Our target is the TPD1 protein homolog 1-like from Myrtoideae: MAVFSHRRLVLHGSSSECTNRDISISQSRDSSSSGIPQFIVQIVNTCAAPRCSPSGIHLHCGWFASARVVNPRRFKRLSYDDCLVNGGEALNPSQIVRFTYSNSFMYPLVFKYAKFC

We start from this antibody Fv, numbered sequentially along each chain: VH: DVQLQESGPSLVKPSQTLSLTCSVTGDSVSSNDWSWIRKFPGNRLEYMGYVSSSGSATYNPSLKSRISITRDTSKNQYYLDLNSVTTEDTATYYCANLALDYWGQGTLVTVSA VL: DIVLTQSPATLSVTPGNSVSLSCRASQSVSIWFHWYQQKSHESPRLLIKYATTRASGIPSRFRGRGRGTRFRLSINSVETEDFGMYFCQQLFQMPWTFGGGTKLEIK

Folding the sequences together gives this model.
Amino acid sequence: MAVFSHRRLVLHGSSSECTNRDISISQSRDSSSSGIPQFIVQIVNTCAAPRCSPSGIHLHCGWFASARVVNPRRFKRLSYDDCLVNGGEALNPSQIVRFTYSNSFMYPLVFKYAKFC
Amino acid sequence: DVQLQESGPSLVKPSQTLSLTCSVTGDSVSSNDWSWIRKFPGNRLEYMGYVSSSGSATYNPSLKSRISITRDTSKNQYYLDLNSVTTEDTATYYCANLALDYWGQGTLVTVSA
Amino acid sequence: DIVLTQSPATLSVTPGNSVSLSCRASQSVSIWFHWYQQKSHESPRLLIKYATTRASGIPSRFRGRGRGTRFRLSINSVETEDFGMYFCQQLFQMPWTFGGGTKLEIK
């Protein structure tokens, strides 16, 4: 049961608070060929009128690894299936976290949890 | 507040390299990603590419063999070089941040013999 | 490349009336979609980011809708300052692409 132990806020239909639905992730293959496949990841907070931006954003990422260095302030694997976005700093609506990584395949990157003030 | 300003020649001869500078104030070039966009006569917009905060760049494939986007963090500037231009490269060139919510004024570059 | 088709090419409206502009993507771009306004001799101005979120300082008469392949920009009670060009843009996949524009003009 314990859904709340996942550090999620319960959504309300007319709430002005940011929720996990406001964290959007785009991932696509970079068309700029260089041998090993390269992927572009974009992560944005789309909350319309946030009082406090989400922080401590973690994604499911399996055994995320990249042949090219990914800026750890943008995206970093902490442990199996646990990757930290933006160094744990709040992601404001004007901010986009973007990085590229290189691997033979695309990792499924899915919202795991965050702190919603 | 972030401000961007394009500078460079307004006239370039065919086969030469078009070189533009974007000067950034109110933000550090090294802390963000920065774009070049151009608008052709007839209102067609084309995203040309960007340079990342780490200095690596990504380009529109239609331009990949001719385009270079670089930066100089000590001058807080980033640059567009477009090689082997033709009259079809005549356009207004804009610098902008990656999110495209801050744009420069734009500079018209005419390619003519 | 993802092609964005804007319609109509030109839209004539009397100030005070409402309009809706359409943009269709050749494949899904989810919410990675923006609208811009460009008036004569000005740089493009971001109106709507991520399909539905008004950019800072944009009046509430501008509303964005859509997800996936079909997007609309509504302008309620058009004001004289609203006339100009409107462009849609996808930022789902490189190269990022723009629509061909809709000219909003006085009727």

Every structure and outcome here is a computer's prediction, and none is a laboratory measurement.

We begin with light-chain W96F, and the binder bearing it is predicted to stick to the target about as well as the starting design. In CDR-L3, the tryptophan only grazes target Q42. The smaller phenylalanine rests against target R98 instead, and heavy-chain L98 picks up a contact with target I96. Either ring seems acceptable here, so the starting sequence remains our working design.

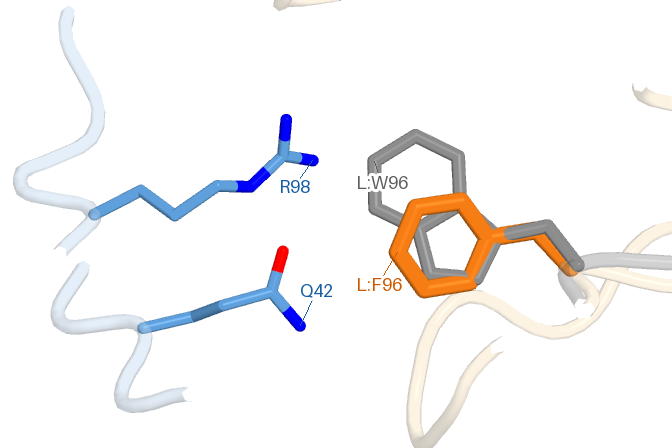
Light-chain W96F beside target Q42 and R98, with the old side chain in gray, the new one in orange and target residues in blue. Each close-up shows one of several predicted models, with close polar atoms joined by dashes; the text follows the consensus of the predictions, so the two can differ.

The heavy-chain S53Y mutant should bind the target much as the working design does. This CDR-H2 serine makes a hydrogen bond to target R74, whereas tyrosine lies against target N71 and R74. Trading a hydrogen bond for extra packing appears to come out even, and we keep the serine.

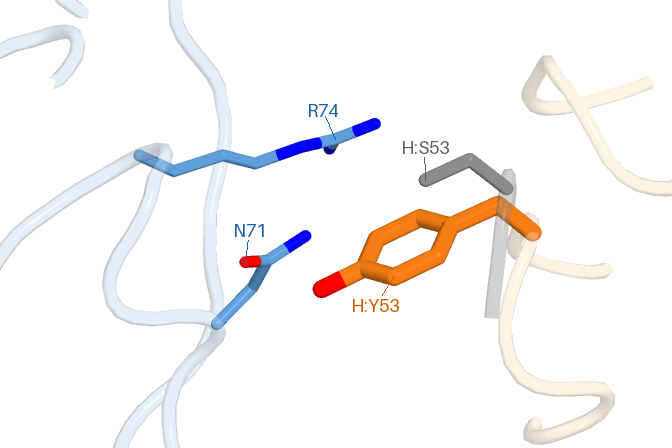
Heavy-chain S53Y with target N71 and R74.

Now set light-chain W32D against the working design: predicted binding is far worse. This CDR-L1 tryptophan spreads across target S24, I25, S26, Q42, I43 and V44, all of them strand residues. With aspartate, no reliable binding pose emerges. A short, charged side chain cannot cover the same surface, and it would probably pay heavily to shed its water there.

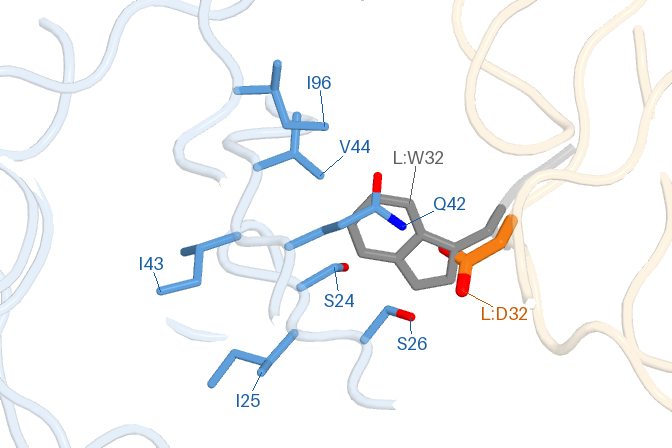
Light-chain W32D, laid onto the earlier design's pose, with target S24 to S26, Q42 to V44 and I96.

Light-chain Y50D is computed to be highly unfavorable for binding. The tyrosine, in CDR-L2, leans on target V44 and T46, and without it the antibody finds no convincing placement. Valine and threonine both offer methyl groups, which suit the face of an aromatic ring and are likely poor company for a carboxylate.

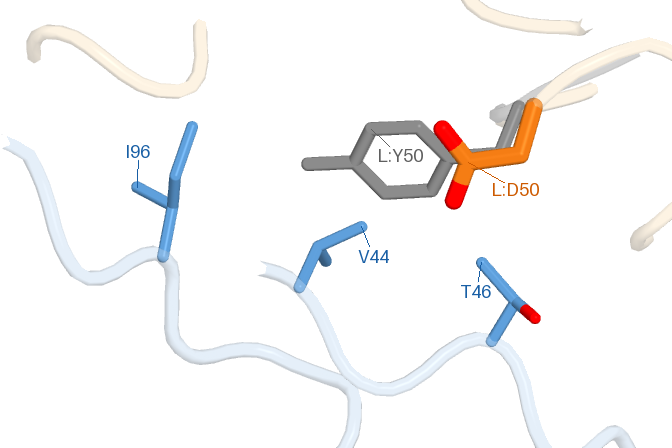
Light-chain Y50D, laid onto the earlier design's pose, with target V44, T46 and I96.

The heavy-chain D33N variant is expected to lose a great deal of affinity. From CDR-H1, the aspartate forms salt bridges with target R74 and R98. The asparagine version has no dependable pose. Notice how small the mutation is: asparagine has nearly the same size and shape and can still make hydrogen bonds. That points to the negative charge as what these arginines need.

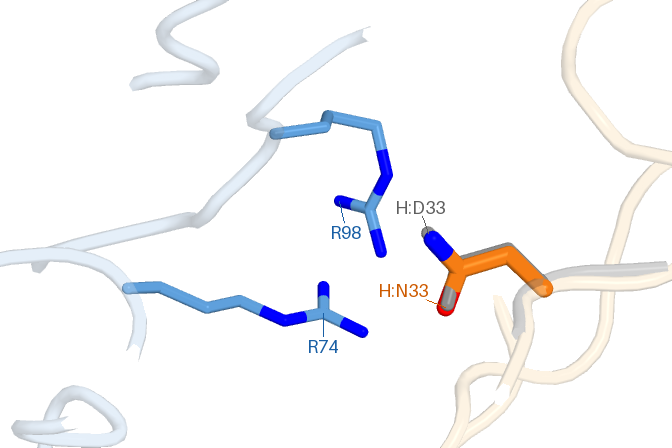
Heavy-chain D33N, laid onto the earlier design's pose, with target R74 and R98.

The binder bearing light-chain W32Y is predicted to hold the target far less well than the working design. Tryptophan's broad contact with the strands around target S26 and Q42 gives way to an uncertain pose. So being aromatic is not enough. Tyrosine has a smaller ring system and carries a hydroxyl at its tip, and either difference could spoil the fit.

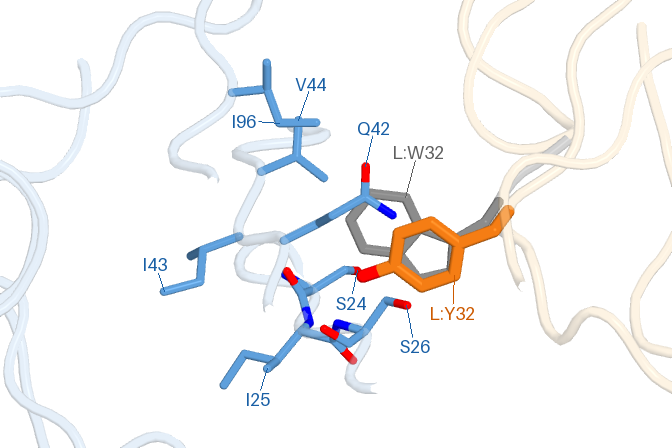
Light-chain W32Y, laid onto the earlier design's pose, with target S24 to S26, Q42 to V44 and I96.

The light-chain I31L mutant should bind less avidly than the working design. The isoleucine sits next to the CDR-L1 tryptophan and touches target S24, while the leucine variant cannot be placed with confidence. These side chains are equally large and similarly greasy, so I would suspect shape. Isoleucine branches closer to the backbone, which may matter for the contact or for the loop itself.

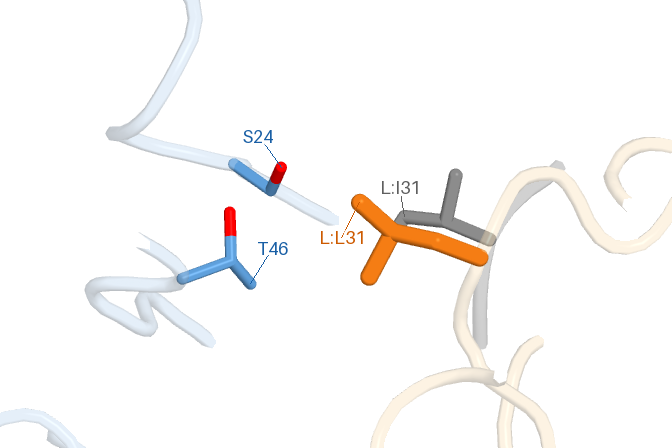
Light-chain I31L with target S24 and T46.

At the same position, compare light-chain I31N with the working design: modelled binding is far worse. Again we go from a contact with target S24 to no trustworthy pose. You might expect an amide to pair well with a serine, but asparagine does worse than leucine. Nonpolar character seems to count here as well as shape.

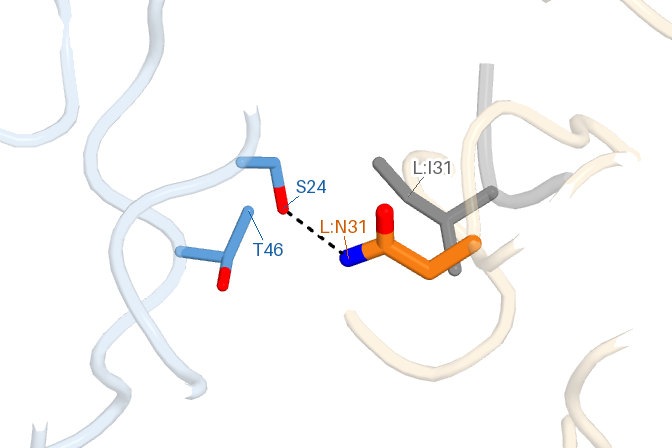
Light-chain I31N with target S24 and T46.

Light-chain Y50Q is predicted to be very unfavorable for binding. The ring that covers target V44 and T46 is gone, and no clear pose takes its place. Glutamine is neutral and longer than aspartate, so charge alone cannot account for both losses. What the two mutations share is the removal of a flat, largely nonpolar surface.

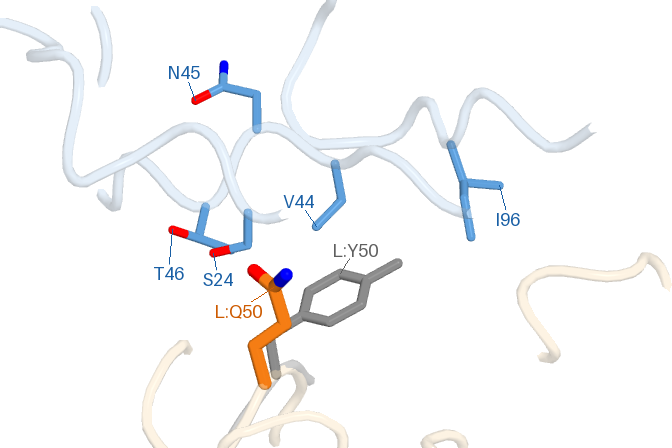
Light-chain Y50Q, laid onto the earlier design's pose, with target S24, V44 to T46 and I96.

The light-chain T53N variant is expected to gain affinity for the target. In CDR-L2, the threonine hardly reaches target T46, but asparagine makes a hydrogen bond to that residue's backbone. Its polar group sits farther from the main chain, which plausibly closes the gap. Elsewhere, heavy-chain K64 now meets target S32, and heavy-chain L98 meets target I96. We carry this mutation into the working design.

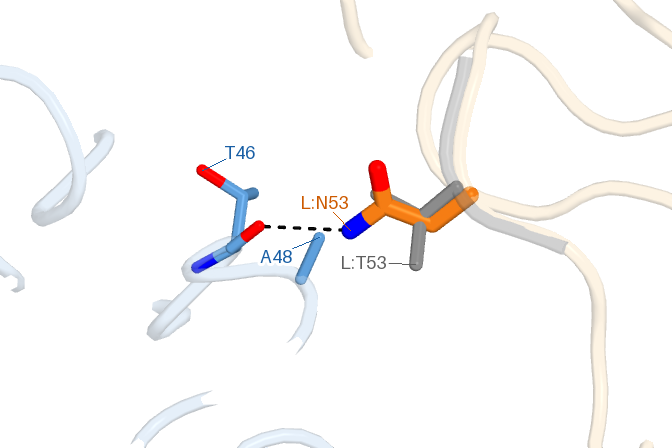
Light-chain T53N with target T46 and A48.

The binder bearing light-chain I31T is predicted to stick far less well than this new working design. Where isoleucine rests on target S24, threonine leaves the pose unresolved. It keeps the branch near the backbone, but it is smaller and more polar. Taken with leucine and asparagine, this suggests that the position needs isoleucine's shape and nonpolar bulk together.

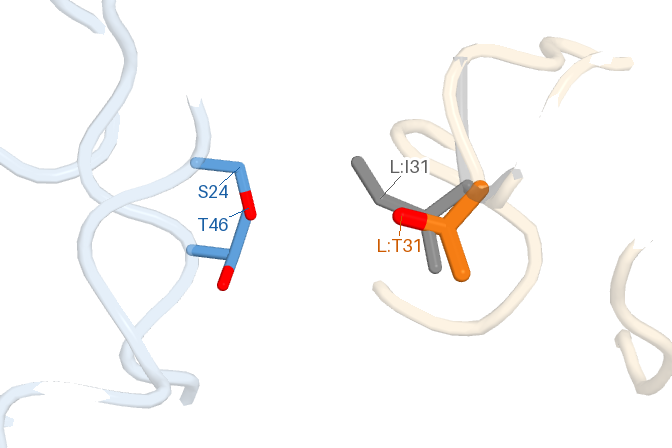
Light-chain I31T, laid onto the earlier design's pose, with target S24 and T46.

The heavy-chain T58V mutant should bind more avidly than the working design. This CDR-H2 threonine only brushes target D30, S32 and I40, whereas valine settles against target D30 and I40. The mutation swaps a hydroxyl for a methyl at almost constant size, which probably suits the target's isoleucine better.

Other contacts appear too. The backbone of heavy-chain Y59 makes a hydrogen bond to target S32, heavy-chain K64 bonds to the backbone of target S31, and light-chain W32 reaches target I96. Part of the gain may therefore come from a closer fit to that serine-rich target loop. The valine joins light-chain N53 in the working design.

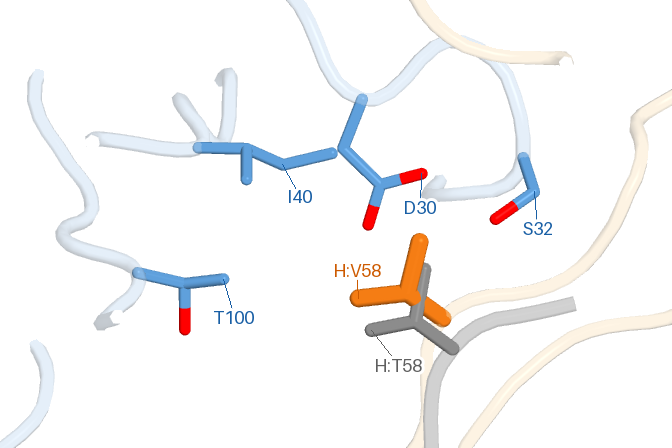
Heavy-chain T58V with target D30, S32, I40 and T100.

Next, heavy-chain N32I against the working design: predicted binding is better. Neither asparagine nor isoleucine makes a lasting contact with the target from this CDR-H1 position. Elsewhere, light-chain M94 gains a backbone hydrogen bond to target S28. Meanwhile, heavy-chain K64 loses its bond to target S31, light-chain W32 lets go of target I96, and light-chain K49 leaves target S94.

These contacts do not explain the improvement. The mutation may steady the loop that carries heavy-chain D33, but that is conjecture. We add it to the working design.

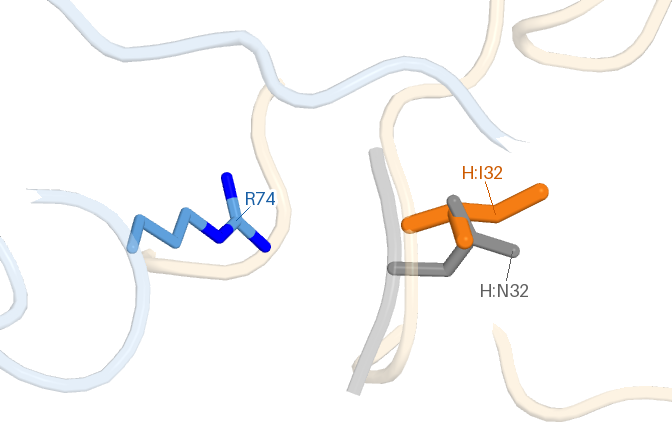
Heavy-chain N32I with target R74.

Light-chain W32H is computed to be strongly unfavorable for binding. At this stage the tryptophan covers target S24, I25, S26, Q42 and V44, and histidine yields no credible pose. Histidine does offer a ring with an NH group, as tryptophan does. It is much smaller and more polar, though, and presumably leaves too much of the patch uncovered.

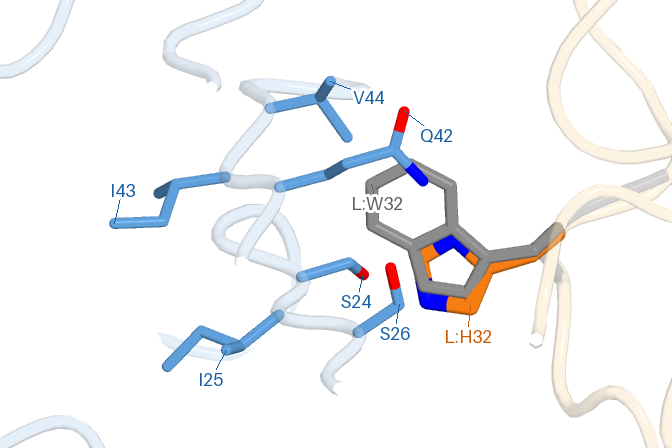
Light-chain W32H, laid onto the earlier design's pose, with target S24 to S26 and Q42 to V44.

The light-chain Y50H variant is expected to lose much of the working design's affinity. Tyrosine's packing against target V44 and T46 is again replaced by a doubtful pose, even though this step keeps a flat ring. Aspartate, glutamine and histidine are all smaller and more polar than tyrosine, so the site appears to want a larger, more hydrophobic face.

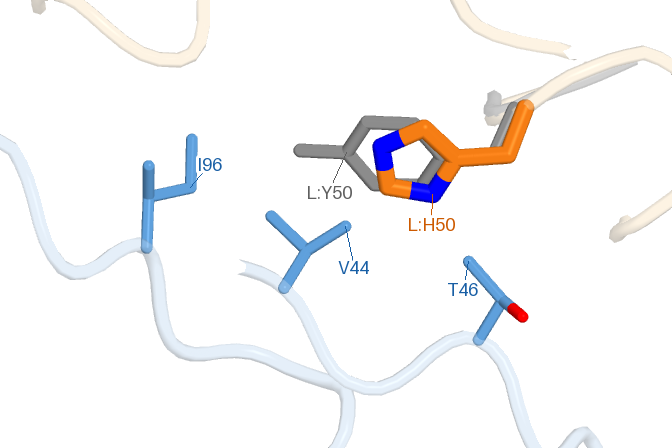
Light-chain Y50H, laid onto the earlier design's pose, with target V44, T46 and I96.

The binder bearing light-chain W32F is predicted to stick less well than the working design. Phenylalanine does keep a defined pose, touching target S24, I25, S26, Q42 and V44 just as tryptophan does, but the surroundings shift. Light-chain I31 gains target T46, while light-chain Y50 packs against target S94 and light-chain N53 makes a hydrogen bond to it. In exchange, heavy-chain Y50 loses its packing on target R98, heavy-chain L98 loses target I96, and light-chain M94 loses its backbone bond to target S28.

Phenylalanine costs less than aspartate, tyrosine or histidine, which suggests that a nonpolar ring suits this patch. Tryptophan's extra area may be what seats the rest of the interface.

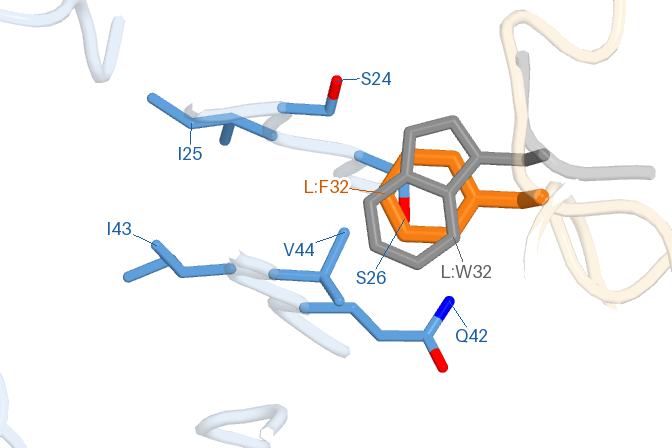
Light-chain W32F with target S24 to S26 and Q42 to V44.

The heavy-chain D33Y mutant should bind far less avidly than the working design. Here the aspartate's salt bridge is with target R98, and with tyrosine the complex has no well-defined pose. Aromatic rings can stack on arginine, but that does not seem to replace the charge, and the bulk may crowd the site. As with asparagine, losing the carboxylate is the likeliest cause.

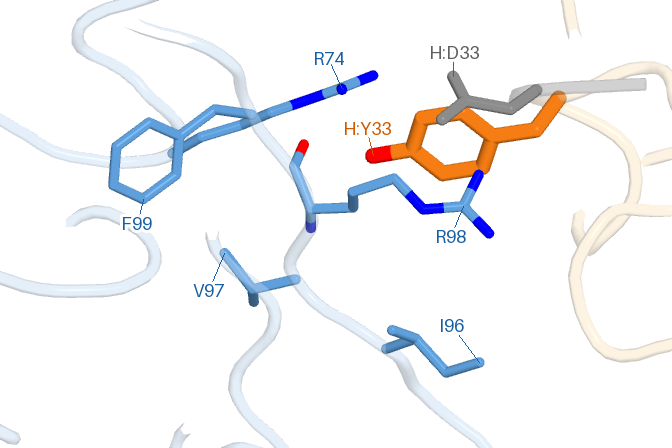
Heavy-chain D33Y, laid onto the earlier design's pose, with target R74 and I96 to F99.

The best design overall carries light-chain T53N plus heavy-chain T58V+N32I. It is predicted to bind far better than the starting antibody, and its interface is modelled with confidence.

Here is its sequence: VH: DVQLQESGPSLVKPSQTLSLTCSVTGDSVSSIDWSWIRKFPGNRLEYMGYVSSSGSAVYNPSLKSRISITRDTSKNQYYLDLNSVTTEDTATYYCANLALDYWGQGTLVTVSA VL: DIVLTQSPATLSVTPGNSVSLSCRASQSVSIWFHWYQQKSHESPRLLIKYATNRASGIPSRFRGRGRGTRFRLSINSVETEDFGMYFCQQLFQMPWTFGGGTKLEIK

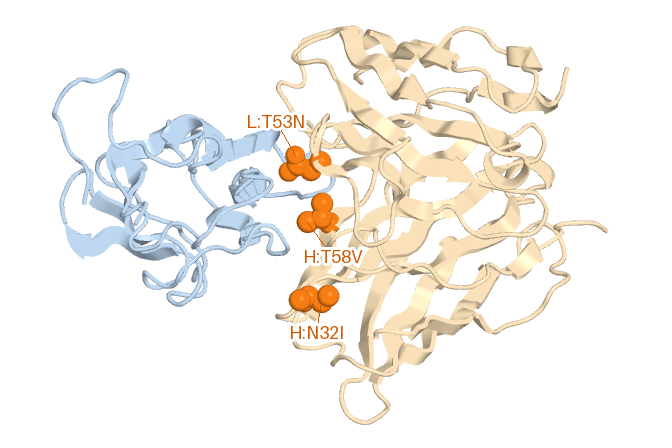
The final complex, with the target in pale blue, the binder in pale orange and the side chains that differ from the start as orange spheres.

So what does this target want from a binder? The predictions favor a broad aromatic surface on the strands bearing target S24 to S26 and Q42 to V44. That means tryptophan at light-chain 32, supported by isoleucine at light-chain 31 and by tyrosine at light-chain 50, which covers target V44 and T46. They also favor a negative charge facing target R98, supplied by heavy-chain D33, with heavy-chain Y50 and L98 packed against the same arginine. Between these regions, CDR-L3 makes backbone hydrogen bonds to target Q42 and S28.

The predicted gains lie outside those anchors: an amide at light-chain 53 that reaches the backbone of target T46, a small nonpolar side chain at heavy-chain 58 beside target I40, and isoleucine at heavy-chain 32, whose role remains unclear. Light-chain 96 accepts either tryptophan or phenylalanine, and heavy-chain 53 either serine or tyrosine. What the predictions tell us to avoid is neutralizing heavy-chain D33, or making light-chain 31, 32 or 50 smaller or more polar. At those positions, even a close chemical relative is expected to weaken binding.